Side-chain changes in a minibinder against inositol-phosphate phosphatase

The starting design is a 91-residue minibinder that rests two helices and a short loop against an inositol-phosphate phosphatase from Actinomycetota. All structures and effects on binding described here come from a computer model, and none has been measured.

Target sequence: MVRDRMALLGDVADAVAAAMARVDDLGPSGRRDGQYVLDLHADDAALAVLRAAGVGVLSEESGLERPDADEIVIVDPVDGSTNASRGVPWYATSLCLVDRDGPAAALVVNLASGVRYWAERGGGAFCDGVRLRTSGCRDTTSAIVGLNGIPPRSLGTAQVRMFGAAALDLCQVAAGVLDGYVDCTTDQHGPWDYAAAVLVCAEAGAVVTDASSRELVVLDHAARRTPVAGATPDLHAALLTTRRSFDER

Starting design: GQYERTMKHLKDLHADLKELLKTNATADEVWEVEQYVASLHDIFFGLPRKAGLFTDAQFAALQKVMNKIFAVRDKIVAKYFKRVAKENGLN

Predicted complex (target, then binder):
């Protein structure tokens, strides 16, 4: 009667991983189109599972399918493509099932290592079998903050990290590995890049918002956002204030 | 495969840092090197990862190249601060 939502997302991730394994066997040929072929194969594998389940889909390549469906999955089959191409083991499949009340189930799978971050609304956030909670950091000057892009001036943090895959990077805020996250590029991320991690972060107690105060998780293929996350409301507010100053005269 | 791409990247990074060491790196270049090397360190050694991503021999070989990267990074940083100290002390 009721769909096992996490099992569906797991089946999608398994299909993507299987597709990636076949392309990795062919990748040493030096193909630029191979990387495009990889994205196409990964997307096709994900969509085959999702369509068979009868859910709607929002992806960069496929747009919004079945927008009237009760459940829609926002999918990025491969996030962190620069890392993937360089052999840095930090790139992921990102899956967020949305119902009428918003994000309901999320799965982010590191495609290199197999580590899984997941959450269901109201159920907490997990890394494999371990429940996640944020670091509780409130103070910018002691914070280690993940970045996308290069900030035009200091964030005032103790350290920064540039891991290179937004979905995984945001999961590190949920895990207490990072204290916050700031997208220093303006409006470059679509919902598929961050939606799953937003739920994982929320269920771990983090605050994640858009720098321009728009809703992050929207079923709109054209939407682009600038995520900012903090382990606590105080840290989030400080990072958000600084991030907004980057766009001022 | 994964190991070969990773090893090529680390060797290329090491070579690029050795070239940077021959120059008067700017404050921005030093900052970018420090942040990227720290990020790679955490990805390979600090963050949770499942066993079996690399064989023991592969991981040992990657560690050796990473250690060379750390050493060159340290030289770049030391050279920068020594130069800045001398310029401020001489002016």
């Amino acid at each position: 009667m009721v769909r096992d939502r996490m099992a569906l997302l797991g089946d999608v991730a398994d299909a993507v991983a299987a597709a990636m394994a076949r392309v990795d066997d062919l990748g040493p040929s030096g193909r630029r189109d191979g990387q495009y072929v990889l994205d196409l194969h990964a997307d096709d594998a994900a969509l085959a599972v999702l369509r068979a389940a009868g859910v709607g889909v929002l992806s960069e390549e496929s747009g919004l399918e079945r927008p009237d469906a009760d459940e829609i999955v926002i999918v990025d089959p491969v996030d962190g493509s620069t890392n993937a191409s360089r052999g840095v083991p930090w790139y992921a499949t990102s899956l967020c099932l949305v119902d009428r009340d918003g994000p309901a189930a999320a799965l982010v799978v590191n495609l290199a290592s197999g580590v899984r971050y997941w959450a269901e609304r109201g159920g907490g956030a997990f890394c494999d079998g371990v429940r996640l909670r944020t670091s509780g950091c409130r103070d910018t000057t002691s914070a280690i903050v993940g970045l996308n892009g290069i900030p035009p001036r200091s964030l005032g943090t103790a350290q920064v990290r540039m891991f290179g895959a937004a979905a995984l990077d945001l999961c590190q805020v949920a895990a207490g590995v990072l204290d916050g996250y700031v997208d220093c590029t303006t409006d470059q991320h679509g919902p598929w890049d961050y939606a799953a991690a937003v739920l994982v972060c929320a269920e771990a107690g983090a605050v994640v918002t858009d720098a321009s105060s728009r809703e992050l998780v929207v079923l709109d293929h054209a939407a682009r956002r600038t995520p900012v996350a903090g382990a606590t409301p105080d840290l989030h507010a400080a990072l958000l204030t600084t991030r907004r100053s980057f766009d001022e005269r | 495969g994964q190991y070969e791409r990773t090893m090529k990247h680390l060797k290329d990074l090491h070579a690029d840092l050795k070239e940077l060491l021959k120059t008067n790196a700017t404050a921005d270049e030093v900052w970018e090197v420090e942040q990227y090397v720290a990020s790679l360190h955490d990805i390979f050694f600090g963050l949770p990862r499942k066993a079996g991503l690399f064989t023991d021999a592969q991981f040992a070989a990657l560690q050796k190249v990473m250690n060379k990267i750390f050493a060159v990074r340290d030289k770049i940083v030391a050279k920068y601060f020594k130069r800045v100290a001398k310029e401020n002390g001489l002016n």

The binder's second helix supplies most of the interface. Near one end, its W31 lies on a hydrophobic patch formed by target L147, I150, P151, V160 and M162. In the middle, binder S39 hydrogen bonds to the backbone of target M162, and binder D42 forms a salt bridge with target R161. Farther along, binder I43 and L47 both meet the aromatic rings of target W90 and F163. From the first helix, binder Q2 and T6 hydrogen bond to the backbone of target G87. Each variant is built from and compared with the working design, meaning the best design so far.

The first variant, A38G/S39G, is computed to be strongly unfavorable. Both positions lie in the binder's second helix. A38 only grazes target R161, and glycine gives up even that. Losing the S39 side chain removes the hydrogen bond to target M162 and most of the packing against M162 and F163. More distant contacts also go, including the salt bridge from binder K50 to target D128. Two adjacent glycines may loosen the helix, though this variant alone cannot divide the blame.

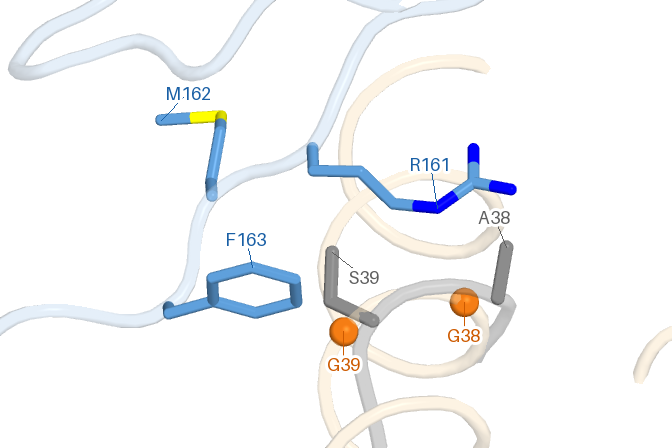
A38G/S39G is shown beside target R161, M162 and F163, with old side chains in gray, new ones in orange and target residues in blue. Only one of the repeated predictions is pictured each time, with dashes for its possible hydrogen bonds; only those that persist from model to model count as bonds in the text.

On its own, S39G is computed to be unfavorable, though less so than the pair. The hydrogen bond to target M162 again disappears, and glycine only brushes M162 and F163, which plausibly explains the cost. The milder result suggests that A38G adds damage when the two come together. The starting design stays in place.

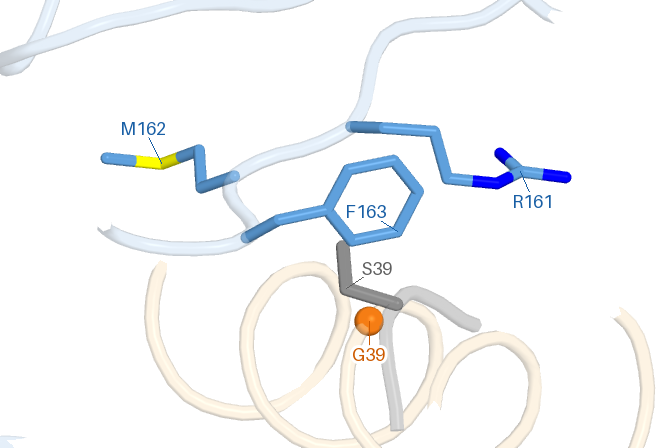
S39G is shown with target R161, M162 and F163.

R5K, in the first helix, is computed to be neutral. The arginine skims several target residues, including A84 through G87, whereas lysine hydrogen bonds to the backbone of A84 and rests against G87. Its amino group suits a backbone carbonyl, but the new bond may do little more than replace one with water. The change is not kept.

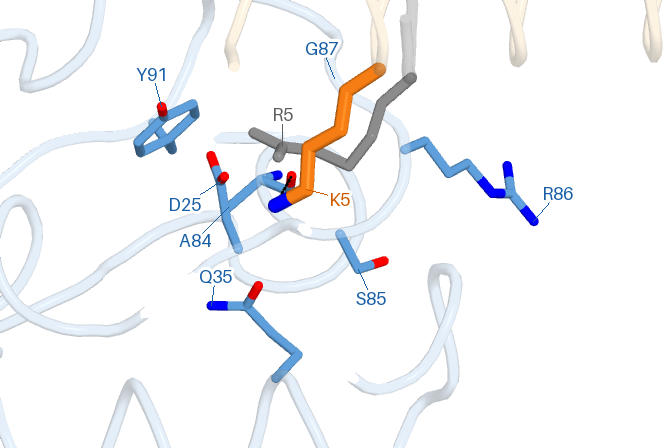
R5K is shown among target residues including A84, S85, R86, G87 and Y91.

Q2I likewise makes no appreciable computed difference and is set aside. The glutamine hydrogen bonds to target Y91 and the backbone of target G87, while isoleucine can only lean against G87. These polar contacts at the tip of the first helix appear to be replaceable.

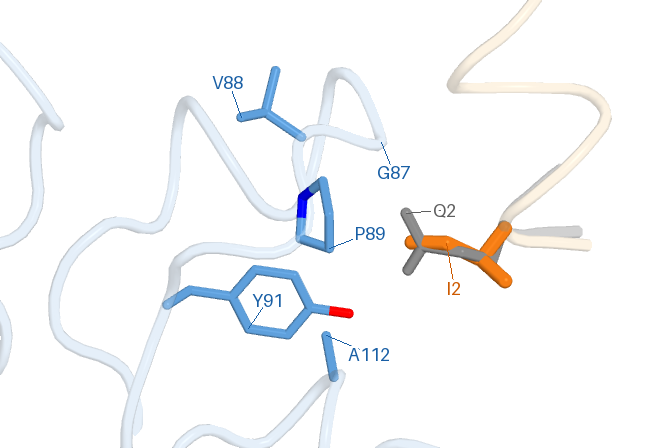
Q2I is shown with target G87, V88, P89, Y91 and A112.

The pair S39W/L53W is computed to be highly unfavorable. Beforehand, binder S39 fits against target M162 and F163, and L53, in the binder's loop, touches target P89 and A112. With both tryptophans present, the model cannot place the binder reliably, so there are no new contacts to interpret. A large indole ring may not fit where serine sits, but either change could be responsible.

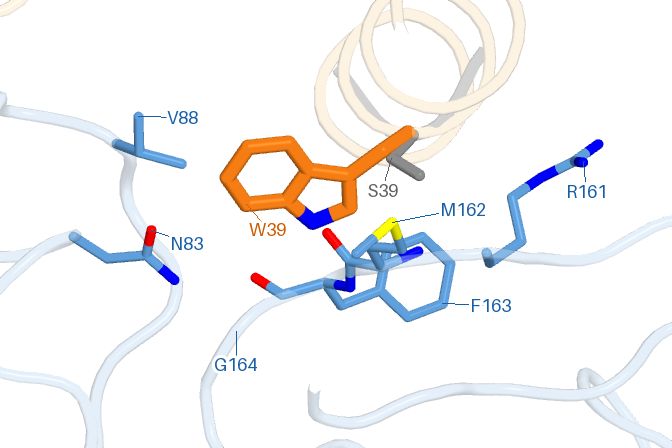
S39W is shown with the variant laid onto the earlier design's pose, near target residues including R161, M162 and F163.

For H9Y, the computed effect is neutral. The histidine, in the first helix, lies against target R86, and the larger tyrosine ring keeps that contact while also reaching target V88. The added contact brings no evident benefit, so histidine remains.

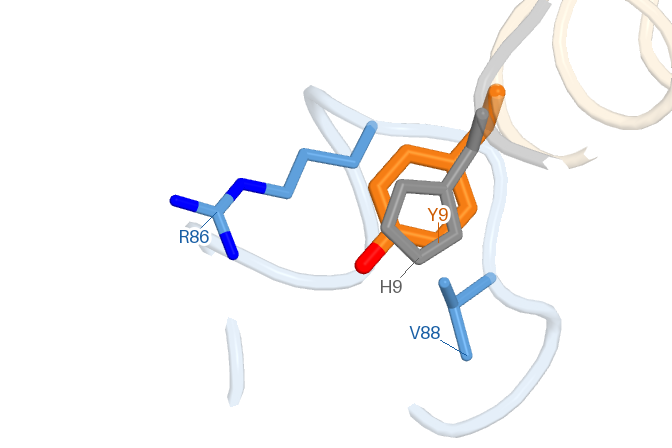
H9Y is shown beside target R86 and V88.

P48W/K50N, toward the end of the second helix, is computed to be unfavorable. Proline makes only glancing contact with target V115, and tryptophan instead reaches target P89. The lysine, however, has a salt bridge to target D128, a hydrogen bond to the backbone of target G114, and packing against G114 and V115. The shorter, uncharged asparagine holds none of these. The penalty could reflect those losses, the bulk of the tryptophan, or both.

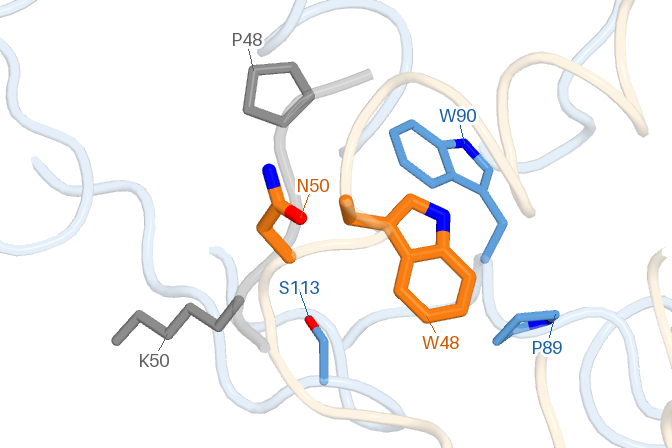
P48W/K50N is shown with the old binder laid onto the new pose, beside target P89, W90 and S113.

A strongly unfavorable result is computed for R5W/S39W. It replaces the arginine that skims the target around G87 and the serine bonded to target M162, and again no trustworthy arrangement of the complex emerges. S39W is common to both variants that behave this way, making it the likelier cause, although it is not tested alone.

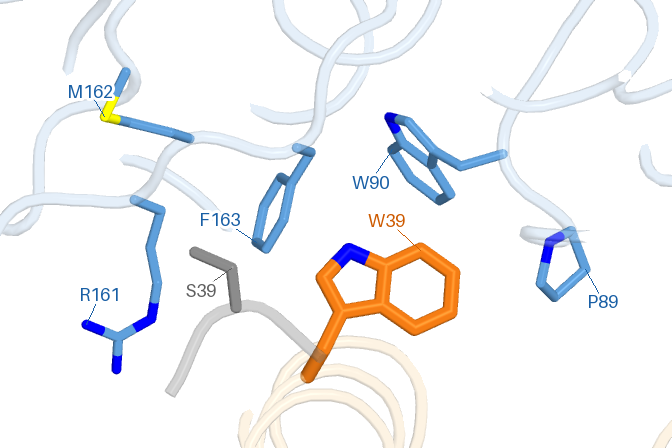
S39W is shown with target P89, W90, R161, M162 and F163.

Q35A is computed to be favorable and joins the working design. This position lies one helical turn from both W31 and S39 of the binder. Glutamine rests on target V160, whereas alanine rests on target M162, and binder A38 now settles against target R161. A reasonable inference is that the small methyl group lets the helix lie closer to this stretch of the target. Alanine also favors helices, and it spares a nonpolar surface the company of a polar amide.

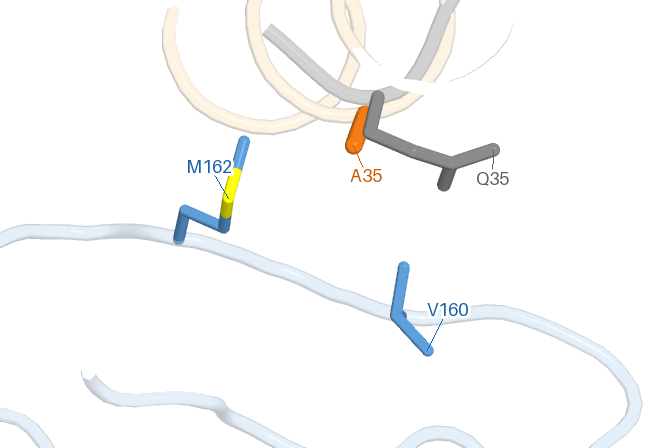
Q35A is shown with target V160 and M162.

Against this new working design, D42T/F44W is computed to be unfavorable. Threonine still touches target F163, but it offers target R161 a hydrogen bond in place of the aspartate's salt bridge. Binder F44 lies against target P89, while tryptophan, despite its size, finds no lasting contact. Binder I43 also loses target V88, and binder L47 loses F163. Both the missing charge pair and the poorer packing could matter, and neither change is kept.

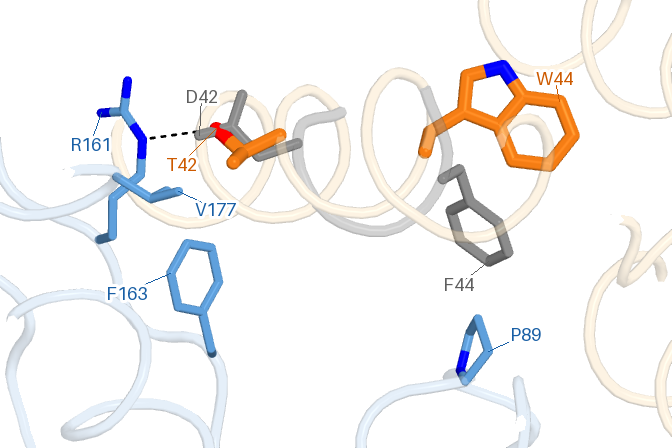
D42T/F44W is shown with target P89, R161, F163 and V177.

The computed effect of F44L/P48M is favorable, and both changes are carried forward alongside Q35A. Leucine preserves the phenylalanine's contact with target P89. Where proline hardly reaches the target, methionine extends to target P89, W90 and S113. Elsewhere, binder Q2 gains contact with P89 and binder R5 bonds to the backbone of target A84, while binder K50 lets go of target G114 and V115.

A flexible, nonpolar methionine suits the ring surfaces of target P89 and W90. Replacing proline also restores a backbone amide hydrogen, which may steady the helix. These are plausible explanations, but because the changes arrive together, neither can be credited alone.

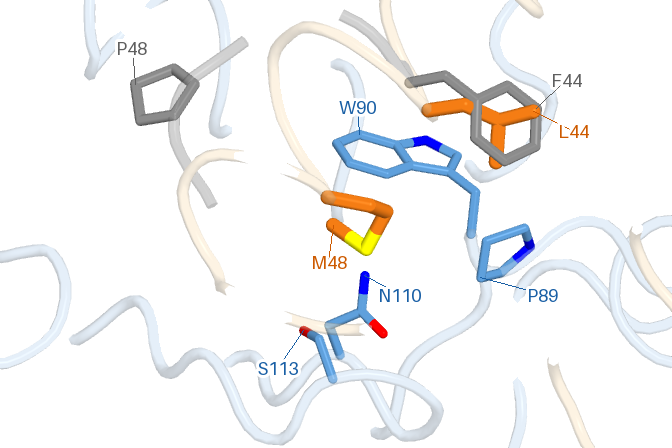
F44L/P48M is shown with the old binder laid onto the new pose, beside target P89, W90, N110 and S113.

A38V/S39E is computed to be unfavorable by a wide margin. Valine loses the alanine's contact with target R161. Glutamate still hydrogen bonds to the backbone of target M162 but no longer lies against target F163, so keeping that bond is evidently not enough. Binder A35 also parts from M162, and binder W31 from target V160, as though the larger side chains prop the helix away from the surface.

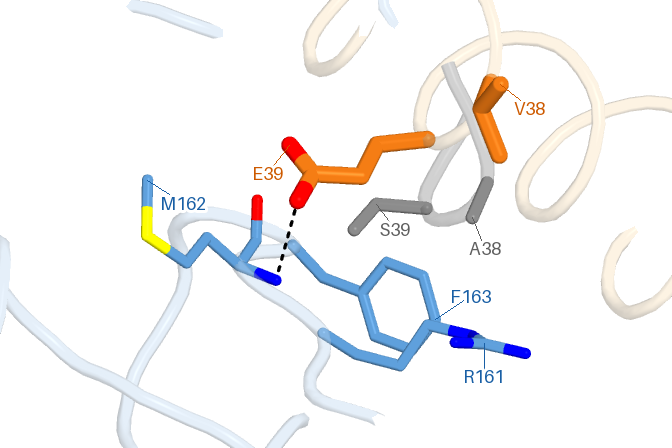
A38V/S39E is shown with target R161, M162 and F163.

The single change S39Q is also computed to be strongly unfavorable. Glutamine touches target M162 but lacks the serine's hydrogen bond and its contact with target F163. Two turns away, binder W31 loses target L147, P151 and V160. Here the effect can be assigned to position 39, and it suggests that extra length at this spot disturbs the seating of the helix well beyond the changed residue.

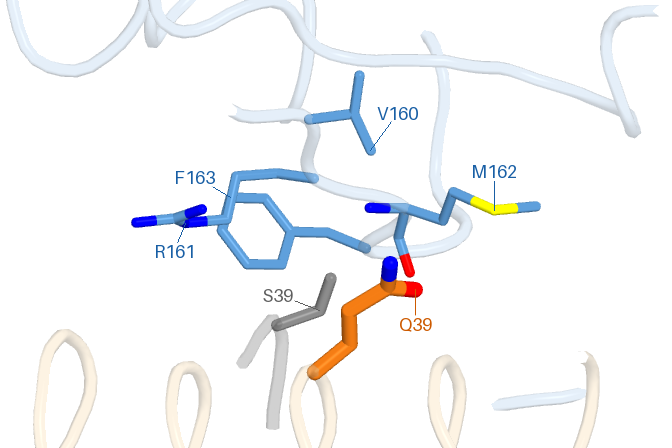
S39Q is shown with target V160, R161, M162 and F163.

Made in the current working design, S39G is computed to be neutral and is not adopted. Glycine again gives up the serine's hydrogen bond and only brushes target R161, M162 and F163. This time, however, the backbone of binder A35 forms a hydrogen bond with the backbone of target M162. That bond may compensate, which would explain why a change that is costly in the starting design is tolerated here. The effect of a change can depend on the sequence around it.

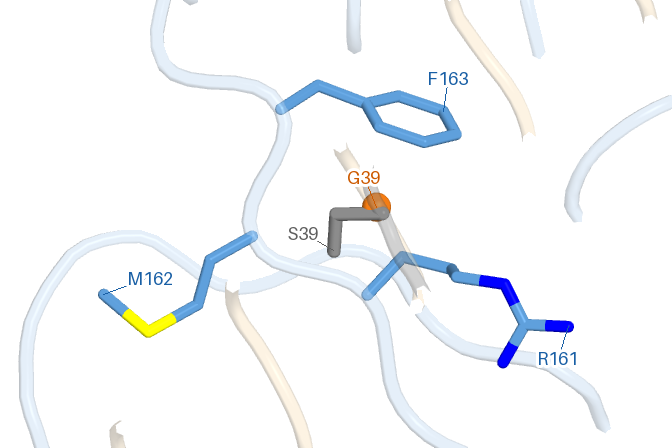
S39G is shown next to target R161, M162 and F163.

L40V leaves the computed result essentially unchanged. The leucine, in the second helix, touches target V88, while the shorter valine makes no consistent contact with the target. That contact seems to contribute little, and the working design keeps its leucine.

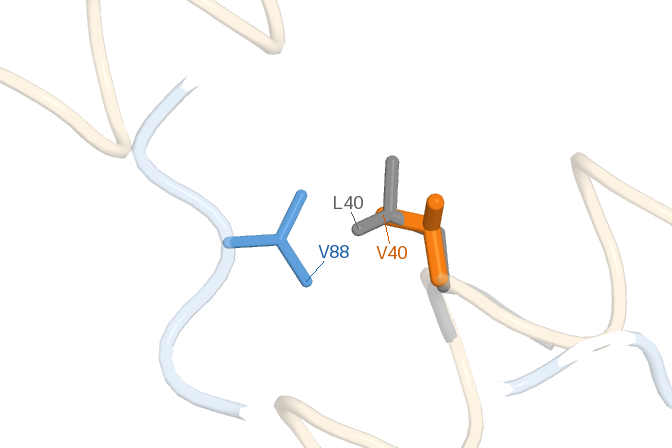
L40V is shown beside target V88.

R5M/S39I is computed to be highly unfavorable. Methionine stays against target G87 but loses the arginine's hydrogen bond to target A84. Isoleucine contacts target M162 and F163, yet has no hydroxyl to bond with the backbone. Binder W31 loses target L147, P151 and V160, just as it does with S39Q. That resemblance points toward bulk at position 39, although a contribution from R5M cannot be excluded.

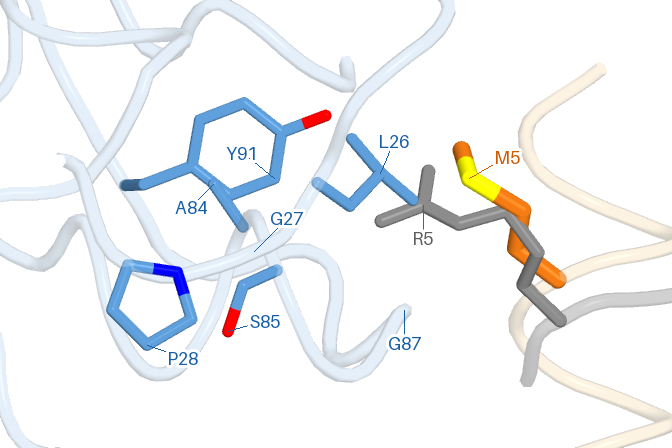
R5M is shown among target residues including A84, S85, G87 and Y91.

The best design overall carries Q35A/F44L/P48M. It is computed to be far more favorable than the starting design, and its interface is predicted with confidence.

Final design: GQYERTMKHLKDLHADLKELLKTNATADEVWEVEAYVASLHDILFGLMRKAGLFTDAQFAALQKVMNKIFAVRDKIVAKYFKRVAKENGLN

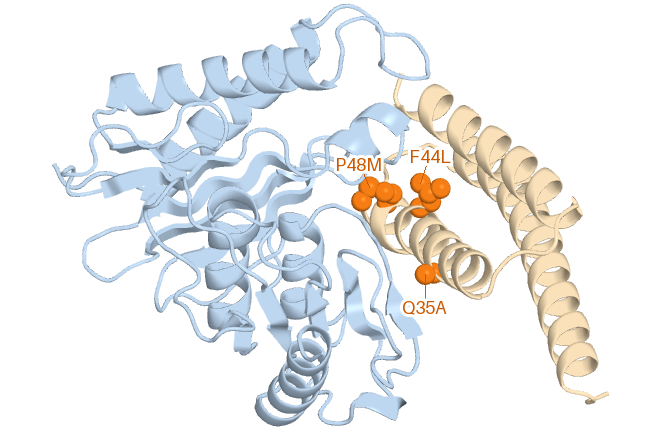
The whole final complex is shown with the target in pale blue, the binder in pale orange and side chains that differ from the start as orange spheres.

For this target, the predictions favor a helix lying close along target V160 through F163, with small side chains in the middle and larger hydrophobic ones on either side. Alanine is preferred to glutamine at binder position 35. Alanine also suits position 38, where glycine and valine appear only in unfavorable pairs. Serine is the most dependable choice at binder position 39, apparently because it is compact and can bond to the backbone of target M162. Glycine there is tolerated in only one setting, and larger residues are best avoided, since every variant with glutamine, glutamate, isoleucine or tryptophan there is computed to be strongly unfavorable.

Around that center, the favored designs keep binder W31 on the patch around target L147 and P151, an acidic D42 against target R161, and binder I43 and L47 on target W90 and F163. Leucine at binder position 44 together with methionine at 48 suits the surface around target P89 and W90, whereas the pairs that put tryptophan at either position fare worse. The single changes at binder positions 2, 5, 9 and 40 matter little to predicted binding, so those sites appear to allow more freedom than the closely fitted middle of the second helix.